Fitting a nanobody to a DUF4145 protein

The surface this nanobody covers lies near the start of its target, a DUF4145 domain-containing protein from Berkelbacteria bacterium. It is mostly helical, with an aspartate in a short loop and a strip of hydrophobic side chains flanked by lysines and an arginine. Every structure and every verdict on binding here comes from computation, with nothing measured.

The target sequence is: MMKFLLGLLGFKSRSNFKKVDWLAVDVKLRQFNQMSLSADQATKKQLLIQADNLVDQILKQSSTRGQTMGERLKALRSILPSKLYSRLWQAHIKRNELVHESDSFVADWEIQKHLQSFKEAIEYLRGR

The starting nanobody is: QVQLQESGGGLVQAGGSLRLSCAASGTIGRINVMGWYRQAPGKEREFVAAIIRDGIAAYADSVKGRFTISRDNAKNTVYLQMNSLKPEDTAVYYCAVTVKDRDDGRWRYYWGQGTQVTVSS

The two are predicted to dock like this:
């Protein structure tokens, strides 16, 4: 009975991106652009970690489903175009690698690739 | 409904300093971002600086190193310390904030009426 009512609610996967503080997002995106100019590996790693966290902050503010970041990211499969979703997930995997491997390296091309993936996902969600 | 009151503008010689203040009042929810924009005659409004409740701040390239943004959360007030002012900083400076609407949970943008800053050579 309770499961039946929830099953009726296909809409329960709805996220409301109008609840996001988009000005705060813009402040952080400006900070990321400035960080991307650094030659320092620690700054480059922090950039990707912070961009990944920003995506999750957007998901939390929009009430996107999931109790963990991984679950919230999986919910984006039904929201994002499939190629953008794949690129976002690849960026998240790289961020996890940087957090868990103290001797990891991030090349300039990887920074630009994944930063672009995060930015495109964020801009797609803004338009929703 | 939020009301923003800017103060601290005026006329100053190049190389001088000014400190802008903006106090938010009214029936308000949580203020997350507080910031400053400016508009010179014949130009579009442009970003100057903003600060999030958690202290993260960003600056336009043209003012970085010369301007410092800070906030007093207890007074719902944001400050812009403007040092080494140049004639090209001449503009109307607008305060802006984001406030979470209690009724629908959306973040709303509010703007002040602006304060004139004039930098003479």
């Amino acid at each position: 009975m309770m499961k039946f009512l929830l099953g009726l609610l296909g809409f329960k996967s709805r996220s409301n991106f109008k609840k996001v503080d988009w000005l705060a997002v813009d402040v952080k995106l400006r900070q990321f652009n400035q960080m991307s100019l650094s030659a320092d590996q620690a700054t480059k790693k922090q950039l990707l970690i912070q961009a990944d966290n920003l995506v999750d902050q957007i998901l939390k503010q929009s009430s996107t489903r999931g109790q963990t970041m991984g679950e919230r990211l999986k919910a984006l499969r039904s929201i994002l175009p499939s190629k953008l979703y794949s690129r976002l997930w690849q960026a998240h995997i790289k961020r996890n690698e940087l957090v868990h491997e103290s001797d990891s390296f991030v090349a300039d091309w990887e920074i630009q690739k994944h930063l672009q993936s995060f930015k495109e996902a964020i801009e797609y969600l803004r338009g929703r | 409904q939020v009301q923003l009151q800017e103060s601290g503008g005026g006329l100053v010689q190049a190389g001088g300093s000014l400190r802008l203040s903006c106090a938010a009042s009214g029936t308000i929810g949580r203020i997350n971002v507080m910031g400053w924009y400016r508009q010179a005659p014949g130009k579009e409004r442009e970003f100057v600086a903003a600060i999030i409740r958690d202290g993260i701040a960003a600056y336009a390239d043209s003012v970085k190193g010369r301007f410092t943004i800070s906030r007093d959360n207890a007074k719902n007030t944001v400050y812009l310390q403007m040092n080494s002012l140049k004639p090209e900083d001449t503009a109307v400076y607008y305060c802006a904030v984001t406030v979470k609407d209690r009724d629908d949970g959306r973040w709303r943008y509010y703007w002040g009426q602006g304060t004139q800053v004039t930098v003479s050579s």

Residues are numbered sequentially along each chain, without an antibody numbering scheme. At the outset, the binder's Asn32 and Thr98 hydrogen-bond to the target's loop aspartate, Asp21. Binder residues Val33, Ile52, Ala58 and Tyr109 cover the target's hydrophobic strip of Leu23, Ala24 and Val27, while Arg106 and Trp107 in CDR3 meet the target from Lys18 to Asp21.

What happens when N32Y puts a tyrosine into the binder's CDR1? Computed binding goes down sharply. Asn32 rests against target Asp21 and hydrogen-bonds to it, whereas the mutant cannot be placed on the target with confidence. The ring may be too large for the site, though there are no reliable new contacts to confirm this.

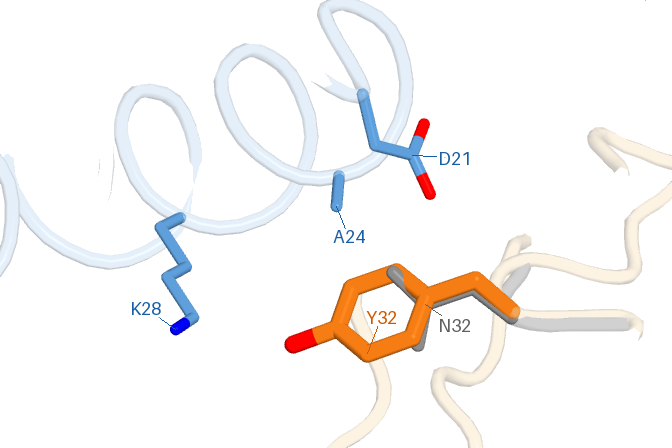
N32Y is laid onto the earlier design's pose near target Asp21, Ala24 and Lys28, with the old side chain gray, the new one orange and the target's residues blue. Each close-up shows one of several predicted models, with close polar atoms joined by dashes; the discussion ignores those that don't recur across predictions.

How does the starting design respond to R106E and W107Y together in CDR3? It becomes a better predicted binder, and both replacements are carried forward. Arg106 lies against target Lys18, while Glu106 lies against Lys19. Like the tryptophan, Tyr107 bonds to the Lys19 backbone and covers Val20 and Asp21, and it also reaches target Gln61. Elsewhere, binder Tyr37 meets target Leu23, and binder Tyr109 trades that leucine for a hydrogen bond to the Trp22 backbone. Removing a positive charge beside two lysines plausibly helps, but the credit cannot be assigned to either replacement.

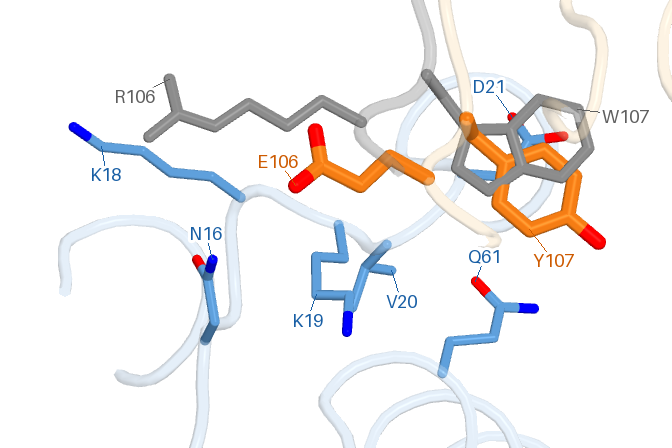
R106E and W107Y are shown with target Asn16, Lys18, Lys19, Val20, Asp21 and Gln61.

Does moving a side-chain branch matter, as I52L does in CDR2? Computed binding goes down relative to the best design so far, so Ile52 stays. Both side chains touch target Ala24, Val27 and Lys28, and binder Tyr109 even gains a hydrogen bond to the backbone of target Leu23. These contacts do not explain the decline.

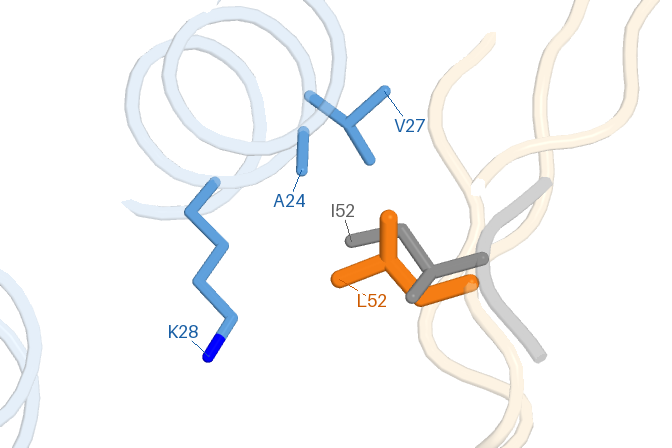
I52L is shown beside target Ala24, Val27 and Lys28.

What about A58N, which brings an amide into CDR2? This mutant is a poorer predicted binder and is set aside. Ala58 sits against target Val27 and Arg30. Asn58 keeps the arginine contact and adds a hydrogen bond to target Gln34, but loses the valine. A new polar bond, which has to compete with water, may not repay the lost hydrophobic contact.

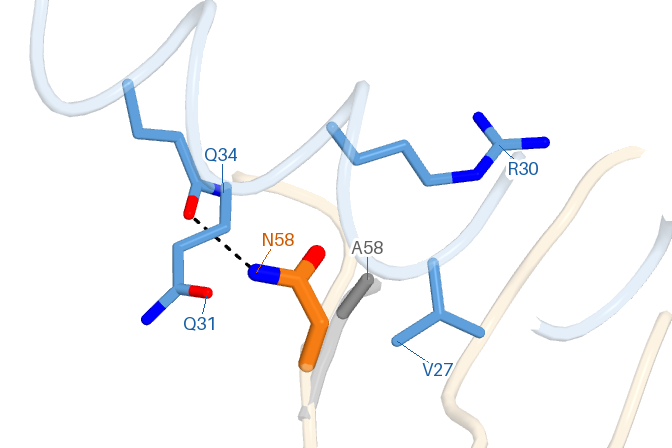
A58N appears with target Val27, Arg30, Gln31 and Gln34.

What comes of removing a methyl group from CDR3 with T98S? Computed binding goes up, making this the best design so far. Serine keeps the hydrogen bond to target Asp21 and the contact with Leu23, but no longer presses against the aspartate as threonine does. Nearby, binder Glu106 moves from target Lys19 to Lys18, binder Tyr107 makes a backbone-to-backbone hydrogen bond with Lys18, and binder Tyr109 takes over from Tyr37 on Leu23. The smaller side chain may let the loop settle while its hydroxyl still serves the aspartate.

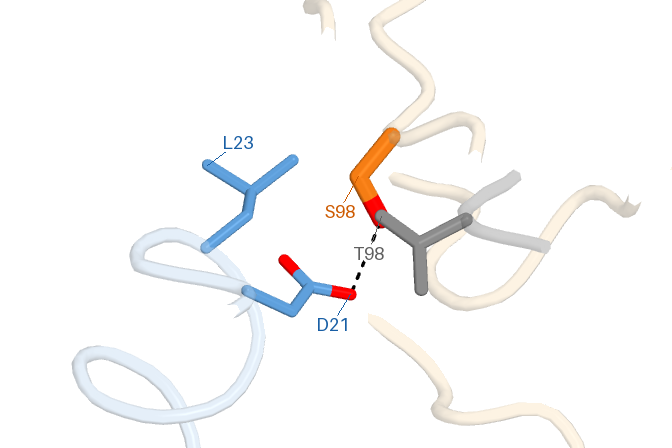
T98S is shown next to target Asp21 and Leu23.

How does the design, now carrying Ser98, fare when Y107R and Y109V replace two CDR3 tyrosines? It becomes a poorer predicted binder, so both tyrosines stay. Arg107 still covers target Lys19, Val20 and Asp21 and adds Gln61, but loses the backbone bond with Lys18. Val109 touches target Leu23 without the tyrosine's hydrogen bonds to the Val20 and Trp22 backbone. Binder Glu106 also shifts to Lys19, giving up a hydrogen bond it had to target Asn16. The lost bonds are a likely cause, though the two replacements cannot be judged separately.

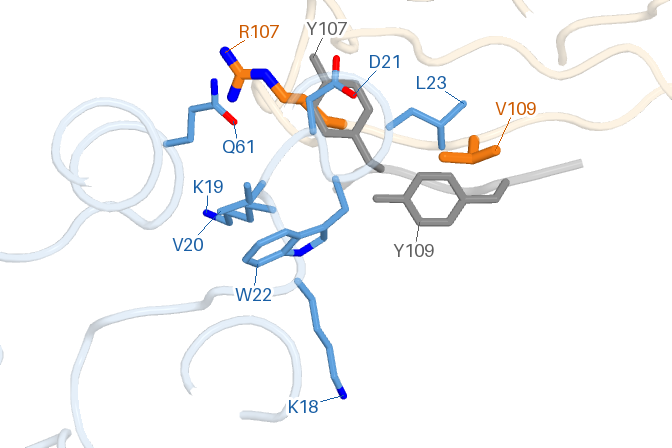
Y107R and Y109V are shown along target Lys18 through Leu23, with Gln61.

What if I52L in CDR2 is paired with S98V in CDR3? Computed binding goes down steeply, and neither is kept. Leu52 retains target Ala24 and Val27 and adds Lys28. Val98 touches target Asp21 and Leu23 but has no hydroxyl to offer the aspartate, and binder Glu106 lets go of target Asn16 and Lys18. Since I52L alone costs less in an earlier design, a nonpolar group beside the charged Asp21 probably adds to the damage.

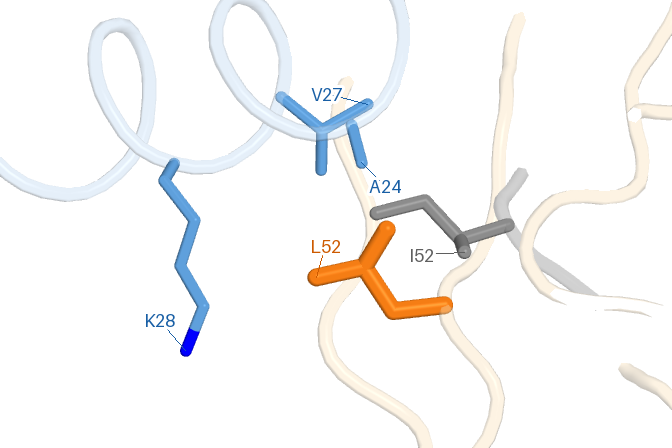
I52L is drawn with target Ala24, Val27 and Lys28.

Does length count when the charge stays the same, as with E106D in CDR3? The mutant is a poorer predicted binder, and Glu106 remains. Asp106 still touches target Lys18 and gains a salt bridge to Lys19, but lacks the glutamate's hydrogen bond to Asn16. This suggests that reaching Asn16 is worth more here than pairing with a flexible lysine.

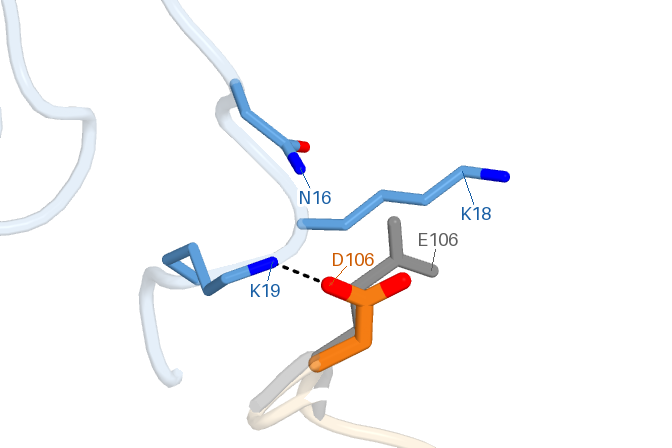
E106D appears beside target Asn16, Lys18 and Lys19.

What does a polar ring do in CDR3 when S98H introduces one? Computed binding goes far down, so serine stays. His98 preserves the hydrogen bond to target Asp21 and the contact with Leu23, while also pressing on Asp21 and Trp22 and bonding to the Trp22 backbone. However, binder Tyr109 loses its bonds to the backbone of target Val20 and Trp22, and binder Asn32 no longer lies snugly against Asp21. The ring seems to win its contacts at its neighbors' expense.

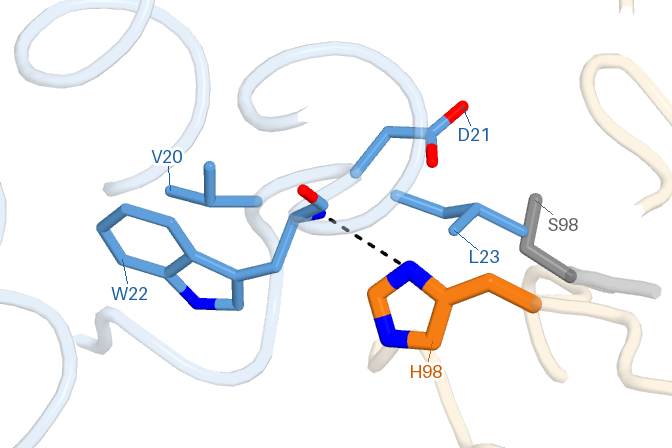
S98H is shown among target Val20, Asp21, Trp22 and Leu23.

How does CDR2 take A58G, which removes a side chain altogether? The result is a poorer predicted binder, and alanine is retained. Its methyl group rests on target Val27 and Arg30, which glycine hardly reaches. Binder Ile56 gains contact with target Lys28, while binder Tyr109 loses its bond to target Val20. Taken with A58N, this suggests that a small nonpolar group against Val27 is useful.

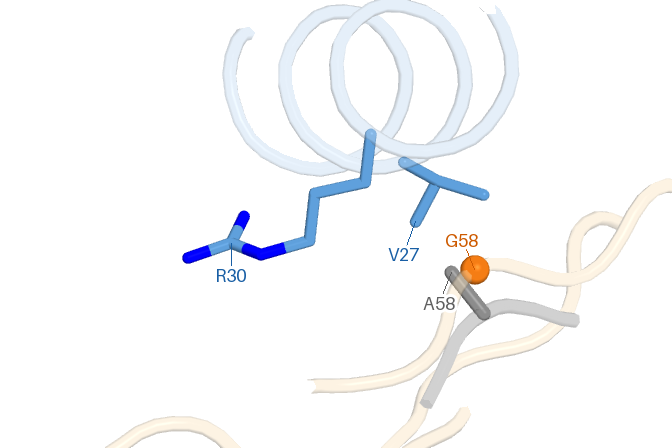
A58G is shown facing target Val27 and Arg30.

And if G105S adds a side chain in CDR3? Computed binding goes down, so Gly105 stays. Either residue only grazes target Lys19, although in the mutant binder Ala58 loses its contact with target Arg30. The local contacts give no explanation. Glycine may allow a loop shape that serine adopts less easily.

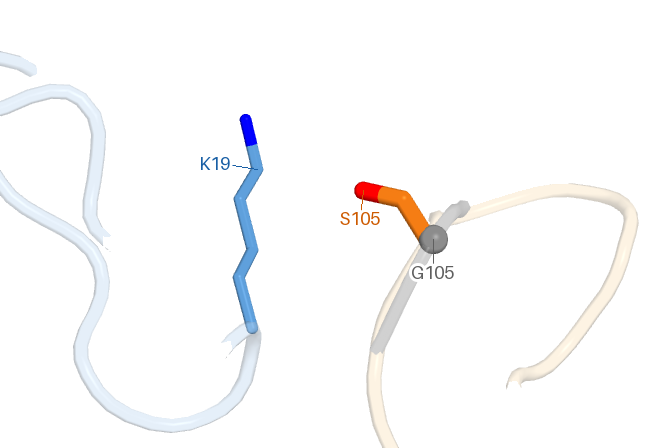
G105S appears near target Lys19.

What follows when D104N removes a negative charge next door in CDR3? Computed binding is about the same, and the best design so far keeps Asp104. Aspartate and asparagine alike make only glancing contact with target Lys19, so this charge appears to contribute little.

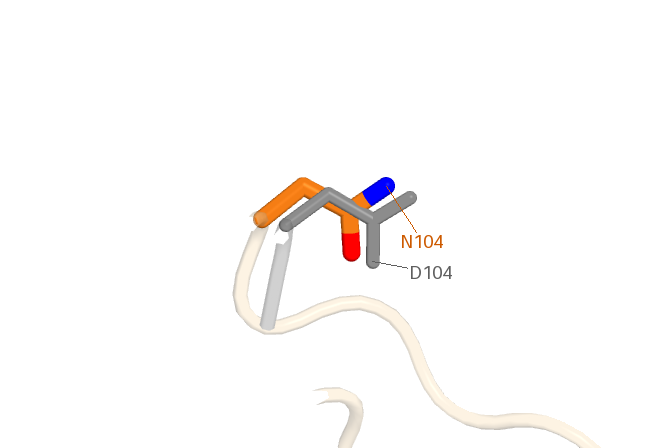
D104N is shown with no target residue close enough to be drawn.

How do two positive charges in CDR3, from S98R and Y109K, affect the design? They make it a much poorer predicted binder, and both are dropped. Ser98 bonds to target Asp21, Tyr109 bonds to the Val20 and Trp22 backbone, and both touch Leu23, but the mutant yields no trustworthy arrangement to compare. Although an aspartate can attract such residues, long charged chains may fit badly beside the leucine. Either replacement, or both, could be responsible.

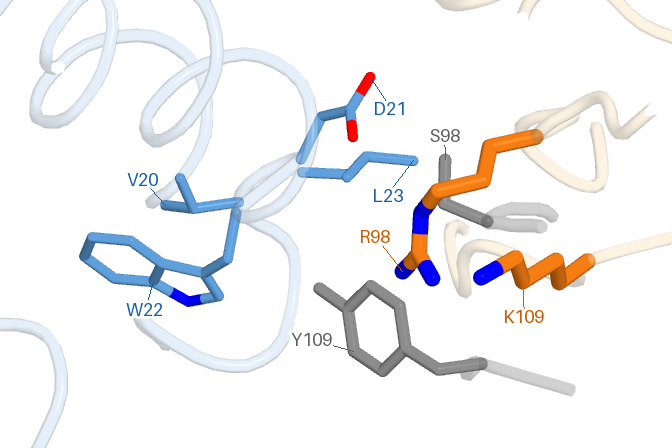
S98R and Y109K are drawn with target Val20, Asp21, Trp22 and Leu23.

What happens when Y107H exchanges one CDR3 ring for another? Computed binding goes down by a wide margin, and Tyr107 stays. Histidine touches target Asp21 and Gln61 but gives up the tyrosine's contacts with Lys19 and Val20 and its backbone bond with Lys18. Binder Glu106 slips from target Asn16 and Lys18 to Lys19, and binder Asn32 eases away from Asp21. Tryptophan, tyrosine and arginine all reach Val20 from this position, so histidine may be too small to span the site.

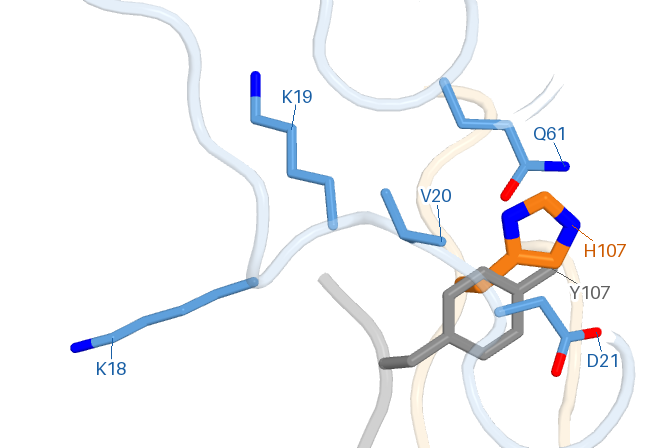
Y107H is shown with target Lys18, Lys19, Val20, Asp21 and Gln61.

What about E106Y, an aromatic residue in place of an acid in CDR3? Computed binding holds roughly level, and Glu106 is kept. Tyr106 preserves the hydrogen bond to target Asn16 and the contact with Lys18, and adds Lys19. Binder Tyr107 loses its hold on those two lysines and binder Asn32 sits less closely on target Asp21, while binder Ile56 gains target Lys28. Set beside E106D, this suggests that reaching Asn16 matters more than a negative charge.

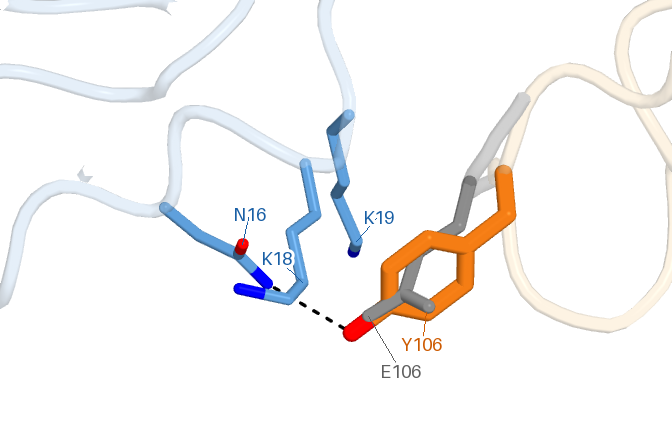
E106Y appears with target Asn16, Lys18 and Lys19.

How does a smaller polar residue serve in CDR1, with N32S? This mutant is a far poorer predicted binder, so Asn32 remains. Serine still hydrogen-bonds to target Asp21 but no longer nestles against it, and binder Ala58 loses target Arg30. Asparagine's size and shape may suit a site where both serine and tyrosine do badly. The lost contacts do not fully explain so large a drop, since E106Y also loosens the fit at Asp21 with little effect.

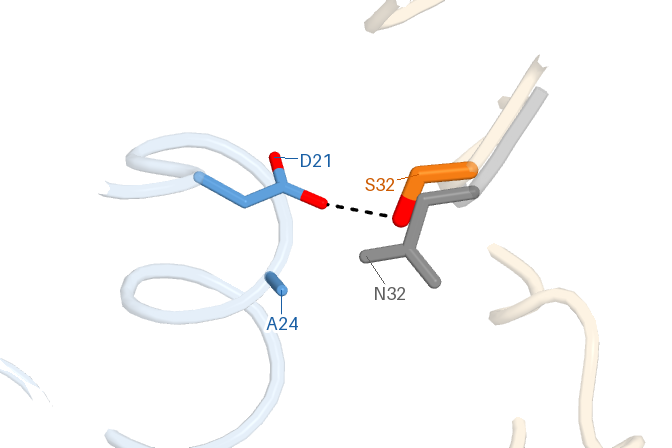
N32S is shown beside target Asp21 and Ala24.

What is the effect of combining S98A and Y109R in CDR3? Computed binding goes down heavily, and neither replacement is adopted. No dependable placement on the target emerges. Alanine lacks the hydroxyl that Ser98 offers target Asp21, and arginine replaces a tyrosine that touches target Leu23 and bonds to the nearby backbone. Both losses could matter, and this mutant does not distinguish them.

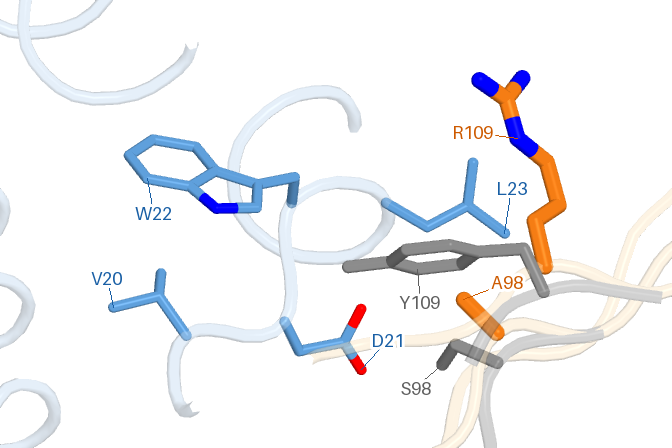
S98A and Y109R are laid onto the earlier design's pose near target Val20, Asp21, Trp22 and Leu23.

What does swapping a methyl for a hydroxyl do, with V33T in CDR1? It gives a much poorer predicted binder, so Val33 stays. Valine lies against target Leu23 and Ala24, while the mutant's position on the target is uncertain. Because the two side chains are nearly the same shape, the likely problem is a polar group facing a nonpolar patch.

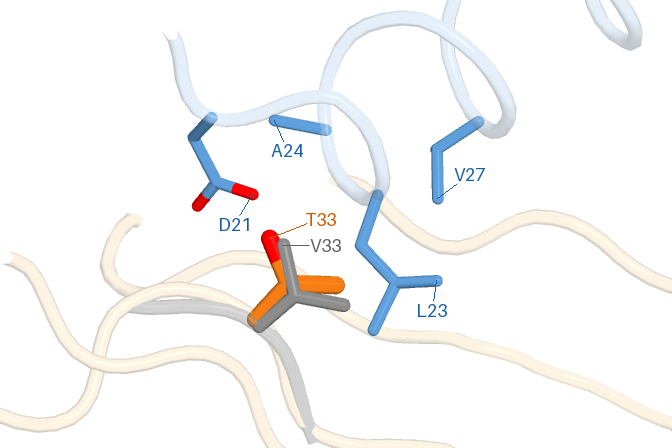
V33T is laid onto the earlier design's pose near target Asp21, Leu23, Ala24 and Val27.

The best design overall carries R106E, W107Y and T98S. It is a far better predicted binder than the starting nanobody, and its interface is modelled with confidence.

Its sequence is: QVQLQESGGGLVQAGGSLRLSCAASGTIGRINVMGWYRQAPGKEREFVAAIIRDGIAAYADSVKGRFTISRDNAKNTVYLQMNSLKPEDTAVYYCAVSVKDRDDGEYRYYWGQGTQVTVSS

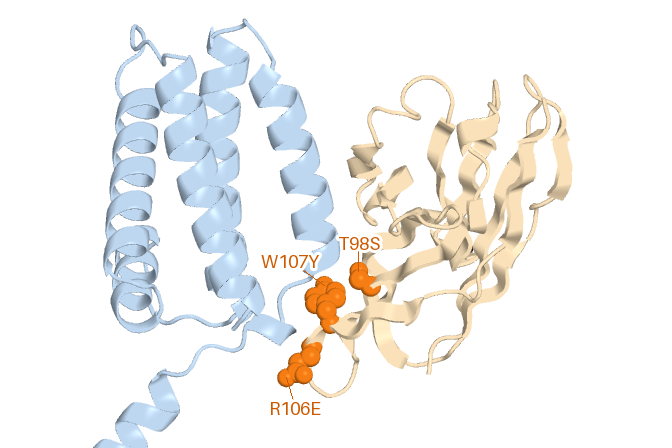
The whole final complex is shown with the target pale blue, the binder pale orange and the side chains that differ from the start as orange spheres.

The predictions favor a binder that meets target Asp21 with closely sized hydrogen-bond donors: asparagine at binder position 32 and serine at 98. Over the target's Leu23, Ala24 and Val27, they favor nonpolar side chains, namely the binder's Val33, Ile52 and Ala58. Farther along the helix, binder Phe47 touches target Arg30 and the backbone of binder Ala57 bonds to target Gln31, though neither position is tested here.

In the rest of CDR3, the predictions favor a residue at 106 long enough to hydrogen-bond to target Asn16, with glutamate and tyrosine serving about equally. They also favor Tyr107 across target Lys19 to Asp21. Tyr109 appears well suited to touching target Leu23 while bonding to the Val20 and Trp22 backbone, although it is only ever replaced as part of a pair.

For predicted binding, the things to avoid are bulk or a missing hydroxyl at binder position 98, a change of size at 32, added polarity at 33 or 58, leucine at 52, glycine at 58, shorter side chains at 106 or 107, and serine in place of Gly105. An added hydrogen bond or salt bridge is no guarantee of better computed binding on this surface, so weigh each new contact against those it displaces.